# Varying a helical minibinder against the ATP synthase delta subunit

How does a helix grip a surface built largely from strands and loops? The site on the mitochondrial ATP synthase F(1) complex subunit delta mixes nonpolar side chains with charged groups and exposed backbone. Covering nonpolar surface is generally favorable, but each polar group that loses its water needs another partner.

Here an 87-residue minibinder faces that problem through a series of variants, each made from the best design so far and compared with it. All structures and binding outcomes here come from computation, not from experiments.

Target sequence: MSLTFASPTEGFYRDAAVTQVDVSTTSGSFGILPSHVPTLQVIKPGVLTVYEGSTSTKYFVSSGAVTVNADSTVQILAEEAHPLDRFDVQAANKQLEEAQQELSGASSEADKASASIAVECAEALVKALH

Starting binder sequence: SLLSMVKLFKRKPVRALAAGGITPRDVRAFQREFRRIERIHEREVEENEEEGDDEELERELDNIELVFDILQIQLDVEAEQVADAHQ

Folding the sequences together gives this model.
Amino acid sequence: MSLTFASPTEGFYRDAAVTQVDVSTTSGSFGILPSHVPTLQVIKPGVLTVYEGSTSTKYFVSSGAVTVNADSTVQILAEEAHPLDRFDVQAANKQLEEAQQELSGASSEADKASASIAVECAEALVKALH
Amino acid sequence: SLLSMVKLFKRKPVRALAAGGITPRDVRAFQREFRRIERIHEREVEENEEEGDDEELERELDNIELVFDILQIQLDVEAEQVADAHQ
């Protein structure tokens, strides 16, 4: 399997030979499988794991898209992505509290929707760190 | 600075794809702006012969190129999925 995985700020993999990739999508967390038909799936906030032989590296991704092609190439483009070990648990909990406060203070439907997405992302981050 | 402008530009195409609303026309527009920014950087290097920031900017430009390559592939796959749904 050949992986290309990047965000606007950093390229993590460029046509790299990997064993497996686990990704969080709107349908759940799945291992990526070859497909006869190229497919695109939407990434939701969560942990993305790249396996290279006996080692694995975990990333937190906020949103994005993954494509799987018939030739066993995979492209992942995330709006925000960082190695999971760069996050601090206390900072993540504070971010969740701030997002919850923003949601409870929101008055318009648009503000509520935006704040709810922020809570979902922060909850996913806190869960990933525990 | 030019580096700050490049970083801001990179995020627009990914954000639009995540929202599910980018077209091949939008990709071409983003690619034109990227090439315009790249030409400005090349002229600044020639005029000023600056060395300290060039490596970081070149890494950022390389990453932008990678992001657009991925984006183009993903847009092609999305278009194929829509075409298959009509058959």
């Amino acid at each position: 399997m050949s992986l290309t995985f990047a965000s606007p700020t950093e390229g993590f993999y460029r046509d790299a030979a990997v064993t497996q990739v686990d990704v969080s999508t709107t349908s759940g967390s799945f291992g990526i499988l070859p497909s006869h038909v190229p497919t695109l799936q939407v990434i939701k906030p969560g942990v993305l794991t790249v396996y290279e032989g006996s080692t694995s590296t975990k990333y937190f991704v906020s949103s994005g898209a993954v494509t799987v092609n018939a030739d066993s190439t995979v492209q992942i483009l995330a709006e925000e992505a960082h190695p999971l070990d760069r996050f601090d648990v206390q900072a993540a909990n504070k971010q969740l509290e701030e997002a919850q406060q923003e949601l409870s203070g929101a008055s318009s439907e648009a503000d509520k929707a935006s704040a709810s997405i922020a809570v979902e992302c922060a909850e996913a981050l806190v869960k990933a760190l525990h | 600075s030019l580096l700050s402008m490049v970083k801001l530009f990179k995020r627009k195409p990914v954000r639009a794809l995540a929202a599910g609303g980018i077209t091949p026309r939008d990709v071409r527009a983003f690619q034109r702006e990227f090439r315009r920014i790249e030409r400005i950087h090349e002229r600044e290097v020639e005029e000023n012969e600056e060395e300290g920031d060039d490596e970081e900017l070149e890494r950022e430009l390389d990453n932008i190129e990678l992001v657009f390559d991925i984006l183009q592939i993903q847009l092609d796959v999305e278009a194929e999925q829509v075409a298959d749904a009509h058959q």

At the start, the binder's helix 1 lies against target Pro8, Ala65 and Glu79. Helix 3 runs from the target loop around Pro8, across Leu77, to Leu40.

## E60M and E80A

This pair of helix 3 mutations leaves predicted binding about the same. Binder Glu60 only grazes target Pro8 and Thr9, while binder Glu80 rests against target Pro38. Neither replacement holds a steady contact, which suggests that these glutamates contribute little.

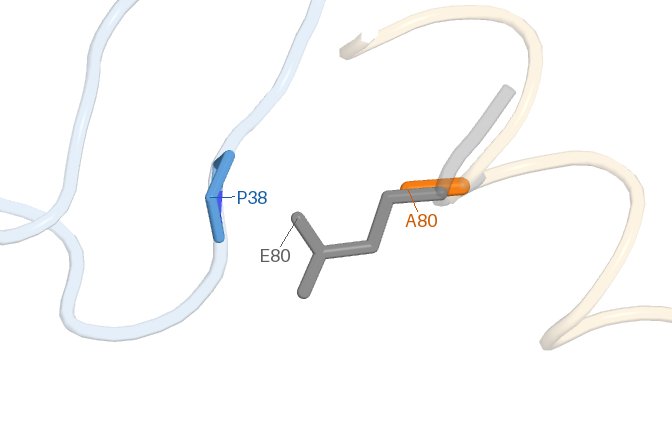
E80A beside target Pro38, with the old side chain gray, the new one orange and target residues blue, as in all the close-ups. These views use one predicted model apiece and draw its polar contacts as dashes; the description keeps to bonds found in a majority of the models.

## R15H and V67I

Together, R15H and V67I are predicted to be tolerated, without a gain. On helix 1, His15 replaces a salt bridge to target Glu79 with a hydrogen bond. On helix 3, Ile67 meets target Leu77 just as valine does. Binder Asn63 loses some backbone hydrogen bonds, but both mutated positions keep their partners.

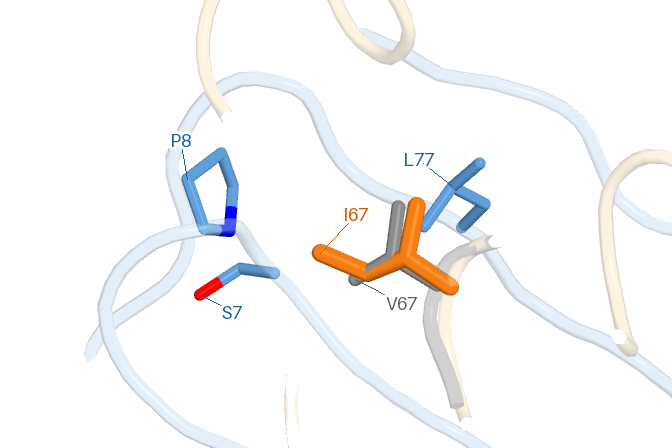
V67I with target Ser7, Pro8 and Leu77.

## E78F and Q81H

The variant with E78F and Q81H scores level with the start. Near the end of helix 3, Phe78 settles against target Leu40, which the glutamate hardly reaches. His81 gives up the glutamine's contact with that same leucine, so a gain and a loss may cancel.

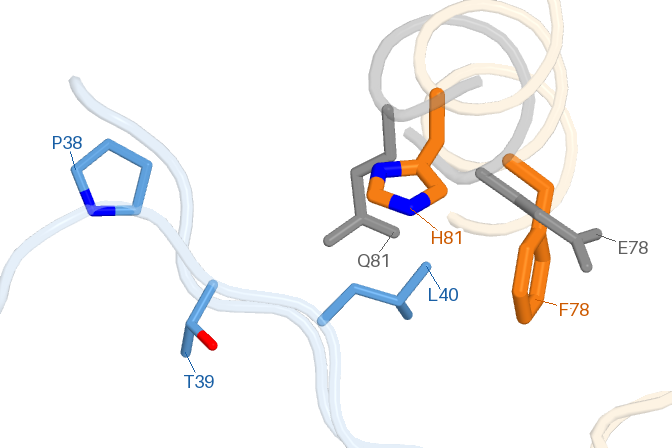
Q81H and E78F near target Pro38, Thr39 and Leu40.

## V14N and A18Y

With V14N and A18Y in helix 1, predicted binding is essentially unchanged. Polar Asn14 loses the valine's packing against target Pro8, Leu77 and Glu79. Tyr18, much larger than the alanine it replaces, reaches target Val42 and Ala65 and perhaps compensates.

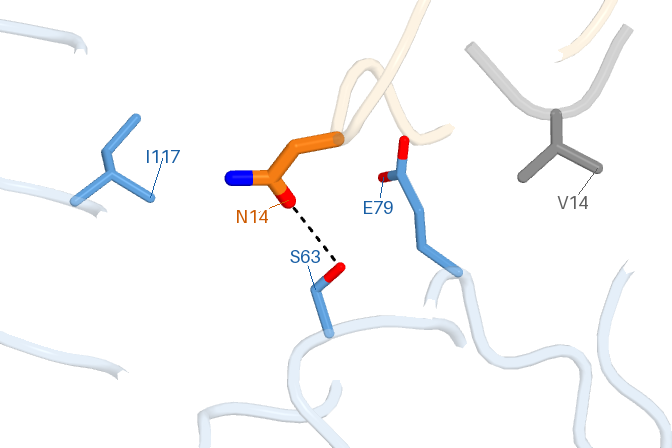
V14N near target Ser63, Glu79 and Ile117, with the old binder laid onto the new pose.

## E78Q

On its own, E78Q is predicted to be neutral. Glutamate and glutamine both just brush target Leu40, so removing the charge while keeping a polar side chain appears to accomplish little.

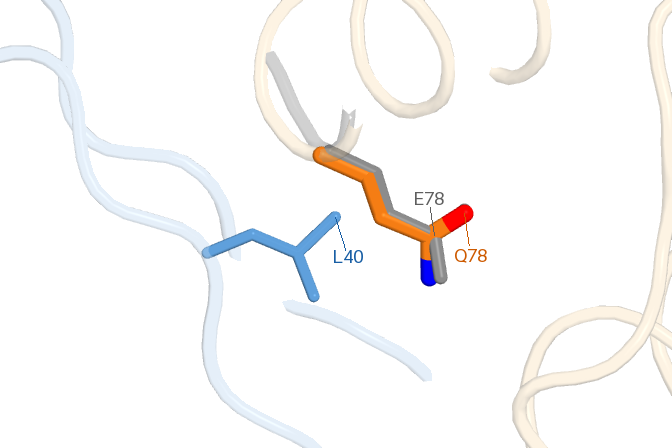
E78Q beside target Leu40.

## E80A and Q81E

Combining E80A with Q81E makes no clear difference to predicted binding. Ala80 again lets go of target Pro38. Glu81 trades packing against target Leu40 for a hydrogen bond to its backbone and a contact with target Thr39, apparently an even exchange.

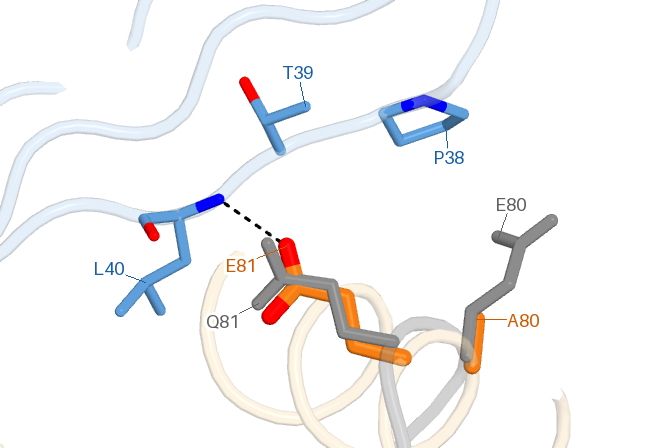
Q81E and E80A with target Pro38, Thr39 and Leu40.

## D62T and L71R

With D62T and L71R, the binder is predicted to bind more weakly. In the starting helix 3, Asp62 has no steady partner, whereas Leu71 lies against target Leu77. The variant cannot be placed reliably, so its contacts are unknown. A charge at a leucine pairing is the likelier cause, though the two mutations are not separated.

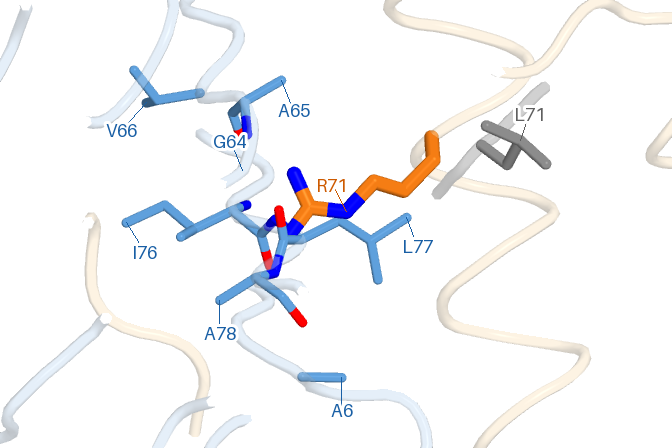
L71R laid onto the earlier design's pose, near target Ala65, Ile76 and Leu77.

## Q74M and E80V

Q74M with E80V is predicted to bind about as well as the start. In helix 3, Gln74 hydrogen-bonds to the backbone of target Ala65 and Gln75. Methionine loses those bonds but spreads onto more of the strands, including target Val66, Ile76 and Leu77, which may repay the loss. Val80 only skims target Pro38.

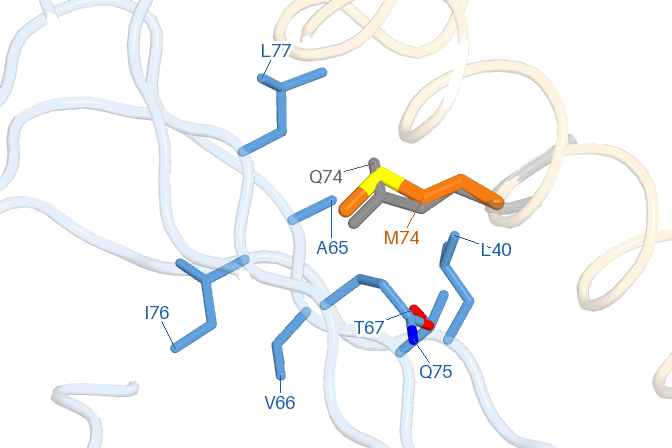
Q74M among target Leu40, Ala65, Thr67, Gln75 and Leu77.

## L17Q and L71S

For L17Q with L71S, predicted binding is weaker. Binder Leu17, on helix 1, originally covers target Ala65, and binder Leu71 covers target Leu77. No dependable pose emerges once both turn polar. Lost hydrophobic burial is plausible, but either mutation could be responsible.

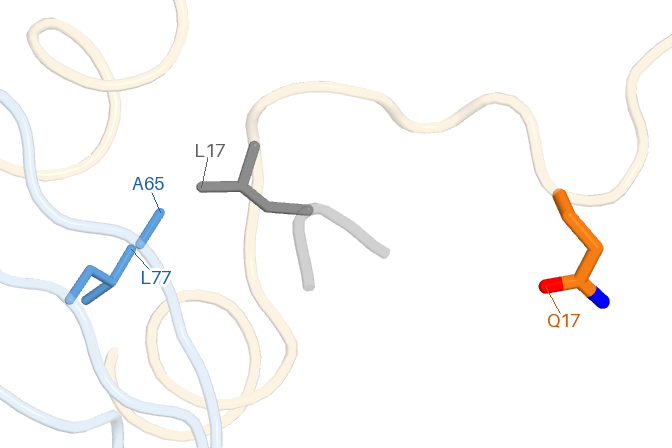
L17Q laid onto the earlier design's pose, beside target Ala65 and Leu77.

## R11E and Q74N

The R11E and Q74N variant scores below the start. Its placement is uncertain, leaving only the old contacts as a guide. Binder Arg11, on helix 1, forms a salt bridge with target Glu80, which a glutamate could repel. Asn74 may also be too short to reach the target backbone that glutamine bonds to, and it lacks methionine's nonpolar bulk.

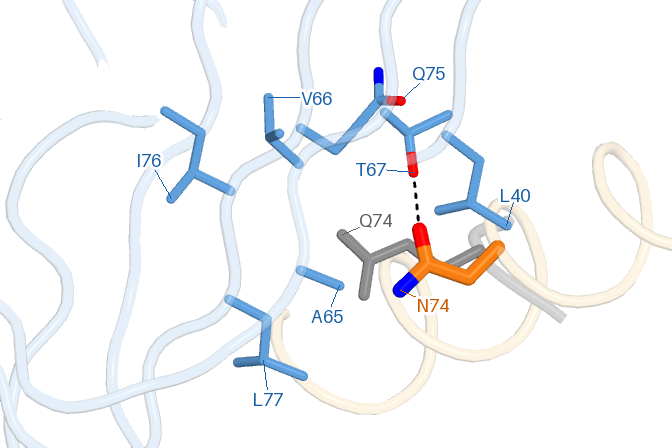
Q74N with target Leu40, Ala65, Thr67 and Gln75.

## E60D and D62M

Changing both positions, with E60D and D62M, is predicted to be tolerated but no improvement. Asp60 loses a faint touch on target Pro8 and Thr9, while Met62 gains one on target Arg14. Both positions seem peripheral.

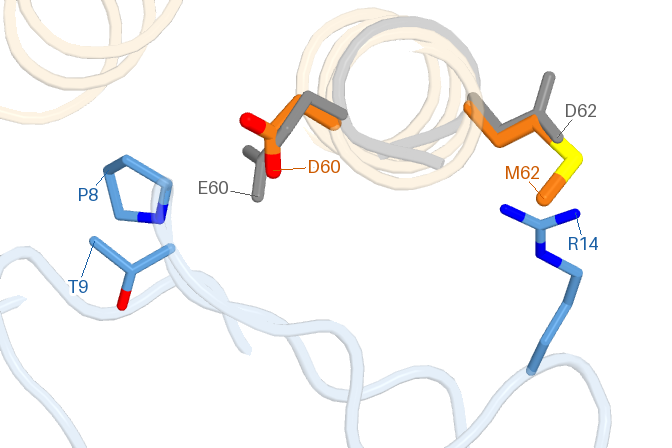
E60D and D62M near target Pro8, Thr9 and Arg14.

## L66Y and I70E

A binder carrying L66Y and I70E is predicted to bind worse. In the starting helix 3, Leu66 contacts target Thr4, Ala6 and Arg14, and Ile70 contacts target Thr4, Gln75 and Leu77. With no trustworthy model of the new complex, burial of Glu70's charge and crowding by Tyr66 both remain possible explanations.

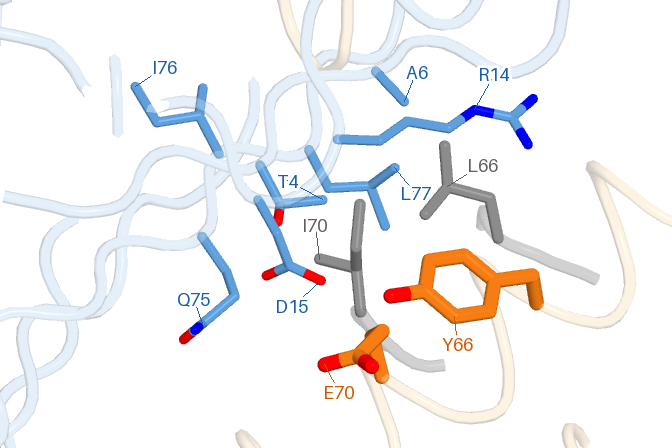
I70E and L66Y laid onto the earlier design's pose, near target Thr4, Ala6, Arg14, Gln75 and Leu77.

## L71E

L71E alone is predicted to be damaging. It puts a carboxylate where leucine meets target Leu77, and no reliable pose results. This isolates position 71. Variants with arginine, serine and glutamate here all fall below the start, suggesting a need for nonpolar character rather than either charge.

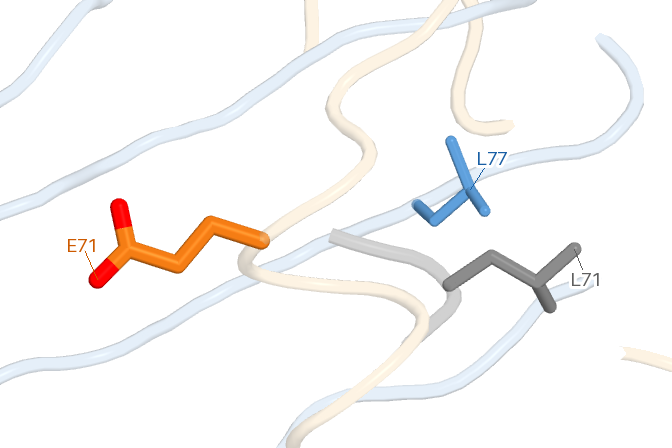
L71E laid onto the earlier design's pose, beside target Leu77.

## R11K

With R11K, predicted binding holds steady. Lys11 keeps the positive charge, but loses the salt bridge to target Glu80 and scarcely reaches target Pro8. That bridge therefore looks dispensable. The start remains the best design so far.

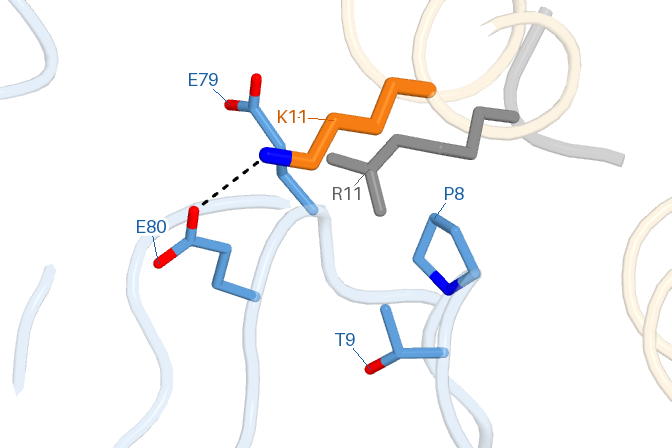
R11K with target Pro8, Thr9, Glu79 and Glu80.

## K10V and V14I

With K10V and V14I, the binder is predicted to bind far more tightly. Lys10 touches target Pro8 and hydrogen-bonds to its backbone, whereas Val10 sits against target Leu77 and Glu79, former partners of binder Val14. Ile14 now lies on target Ser63 and Gly64. Binder Leu3 and Lys7 pick up target Pro8, while binder Arg11 loses its bridge to target Glu80.

These changes suggest that helix 1 shifts to a seat where branched nonpolar residues cover the strands more snugly. Neither mutation can be credited alone, and both are carried forward in the new best design so far.

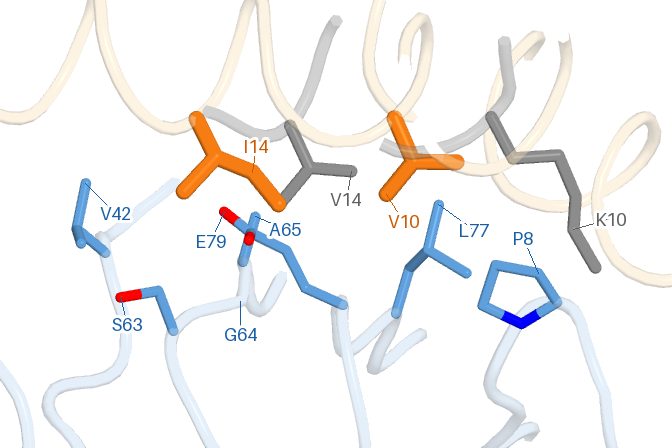
V14I and K10V near target Pro8, Ser63, Gly64, Leu77 and Glu79, with the old binder laid onto the new pose.

## I73E

Adding I73E makes predicted binding much weaker. Ile73, on helix 3, leans on target Gln75, and glutamate nearly loses that contact. Helix 1 changes too: binder Leu3 leaves target Pro8 and Thr9, and binder Val10 leaves target Leu77. The isoleucine may help seat the whole binder, although the contacts do not show how.

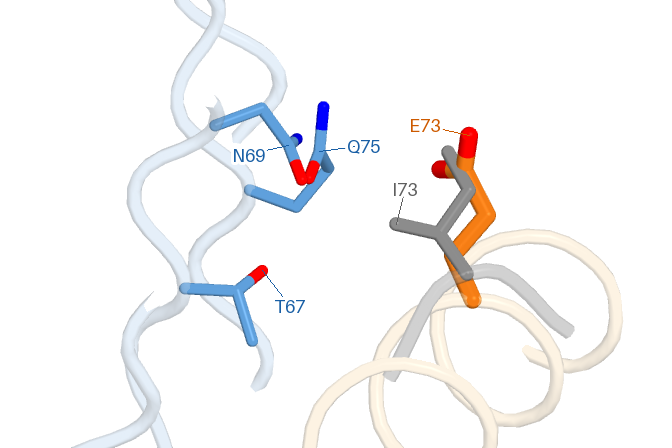
I73E with target Thr67, Asn69 and Gln75.

## R15L and L66G

R15L with L66G scores far below the best design so far, and its position on the target is unresolved. Leu15 cannot form the arginine's salt bridge to target Glu79. Gly66 removes the side chain that meets target Ala6 and Arg14, and glycine also tends to destabilize helices. Either change could account for the drop.

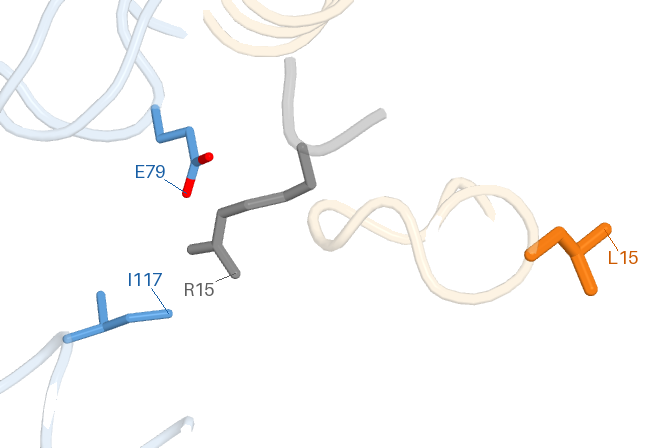
R15L laid onto the earlier design's pose, near target Glu79 and Ile117.

## V6L and V67W

The combination of V6L and V67W is predicted to bind much worse. On helix 1, Leu6 keeps the valine's contact with target Pro8. Trp67 keeps target Leu77 and adds Ser7 and Pro8, but binder Leu3, Val10 and Ile14 lose target Pro8, Leu77 and Ser63, respectively. The large ring may displace helix 1, though Leu6 could contribute.

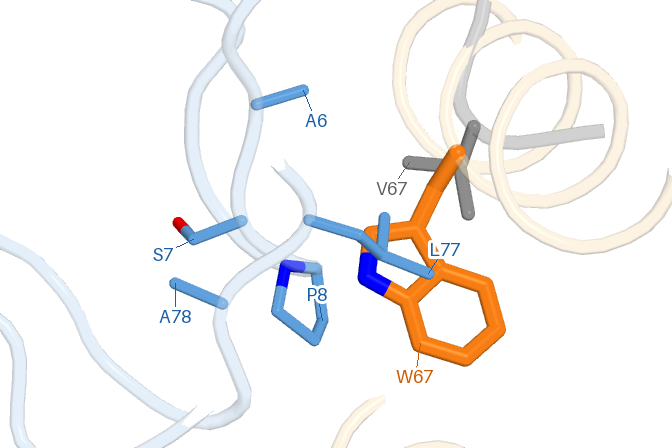
V67W among target Ala6, Ser7, Pro8, Leu77 and Ala78.

## E78L

E78L is predicted to be advantageous. In the best design so far, Glu78 already lies against target Leu40, and leucine makes that a fully nonpolar pairing. Binder Ile70 also gains target Ile76, although binder Arg11 loses a salt bridge to target Glu79 and binder Gln81 a hydrogen bond to the backbone of target Pro38.

Leucine is probably easier to bury here than a polar side chain. Nonpolar Phe78 brings no gain in the earlier variant, but it has a different shape, comes with Q81H and lacks the helix 1 mutations. E78L is kept.

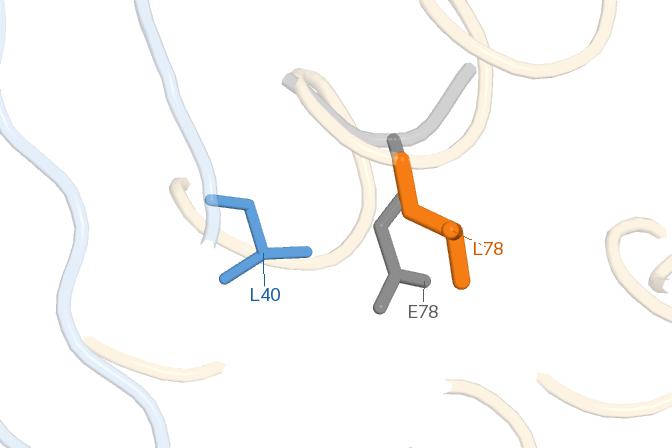
E78L beside target Leu40.

## The design with K10V, V14I and E78L

The best design overall carries these three mutations. It is predicted to bind far more tightly than the start, and its interface is modelled with confidence.

Final binder sequence: SLLSMVKLFVRKPIRALAAGGITPRDVRAFQREFRRIERIHEREVEENEEEGDDEELERELDNIELVFDILQIQLDVLAEQVADAHQ

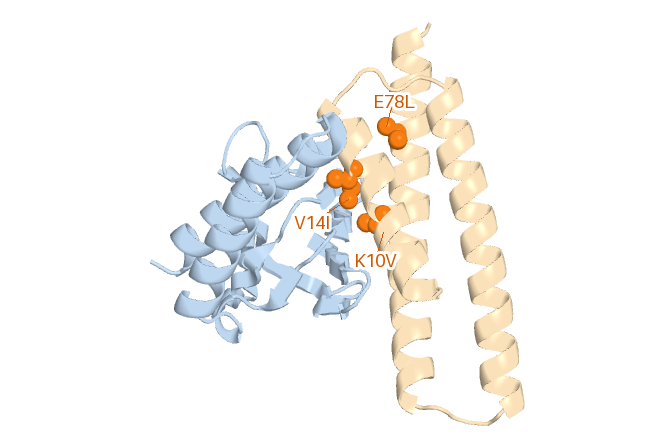
The whole final complex, with the target pale blue, the binder pale orange and the side chains that differ from the start as orange spheres.

## What this target wants from a binder

The predictions favor a nonpolar core around target Leu77, supplied by binder Val10, Val67, Ile70 and Leu71. Moderate size seems to suit it: a variant with isoleucine at position 67 is tolerated, while one with tryptophan fares poorly. Around this core, they favor aliphatic side chains, with binder Ile14 over target Gly64 (tested together with Val10), Leu17 near target Val42, Leu66 on target Ala6, Ile73 on target Gln75 and Leu78 on target Leu40.

Polar residues fit where they have partners. Binder Asn63 and Gln74 hydrogen-bond to target backbone, although a variant with methionine at 74 holds its ground. Binder Arg15 pairs with target Glu79, and histidine can keep a hydrogen bond there. Binder positions 60, 62, 80 and 81 appear permissive.

The clearest thing to avoid is glutamate at binder position 71 or 73, each predicted to be damaging alone. Paired mutations add more tentative warnings against polar residues at 17, 70 and 71, glycine or tyrosine at 66, leucine at 15, and a reversed charge at 11 combined with a shorter side chain at 74.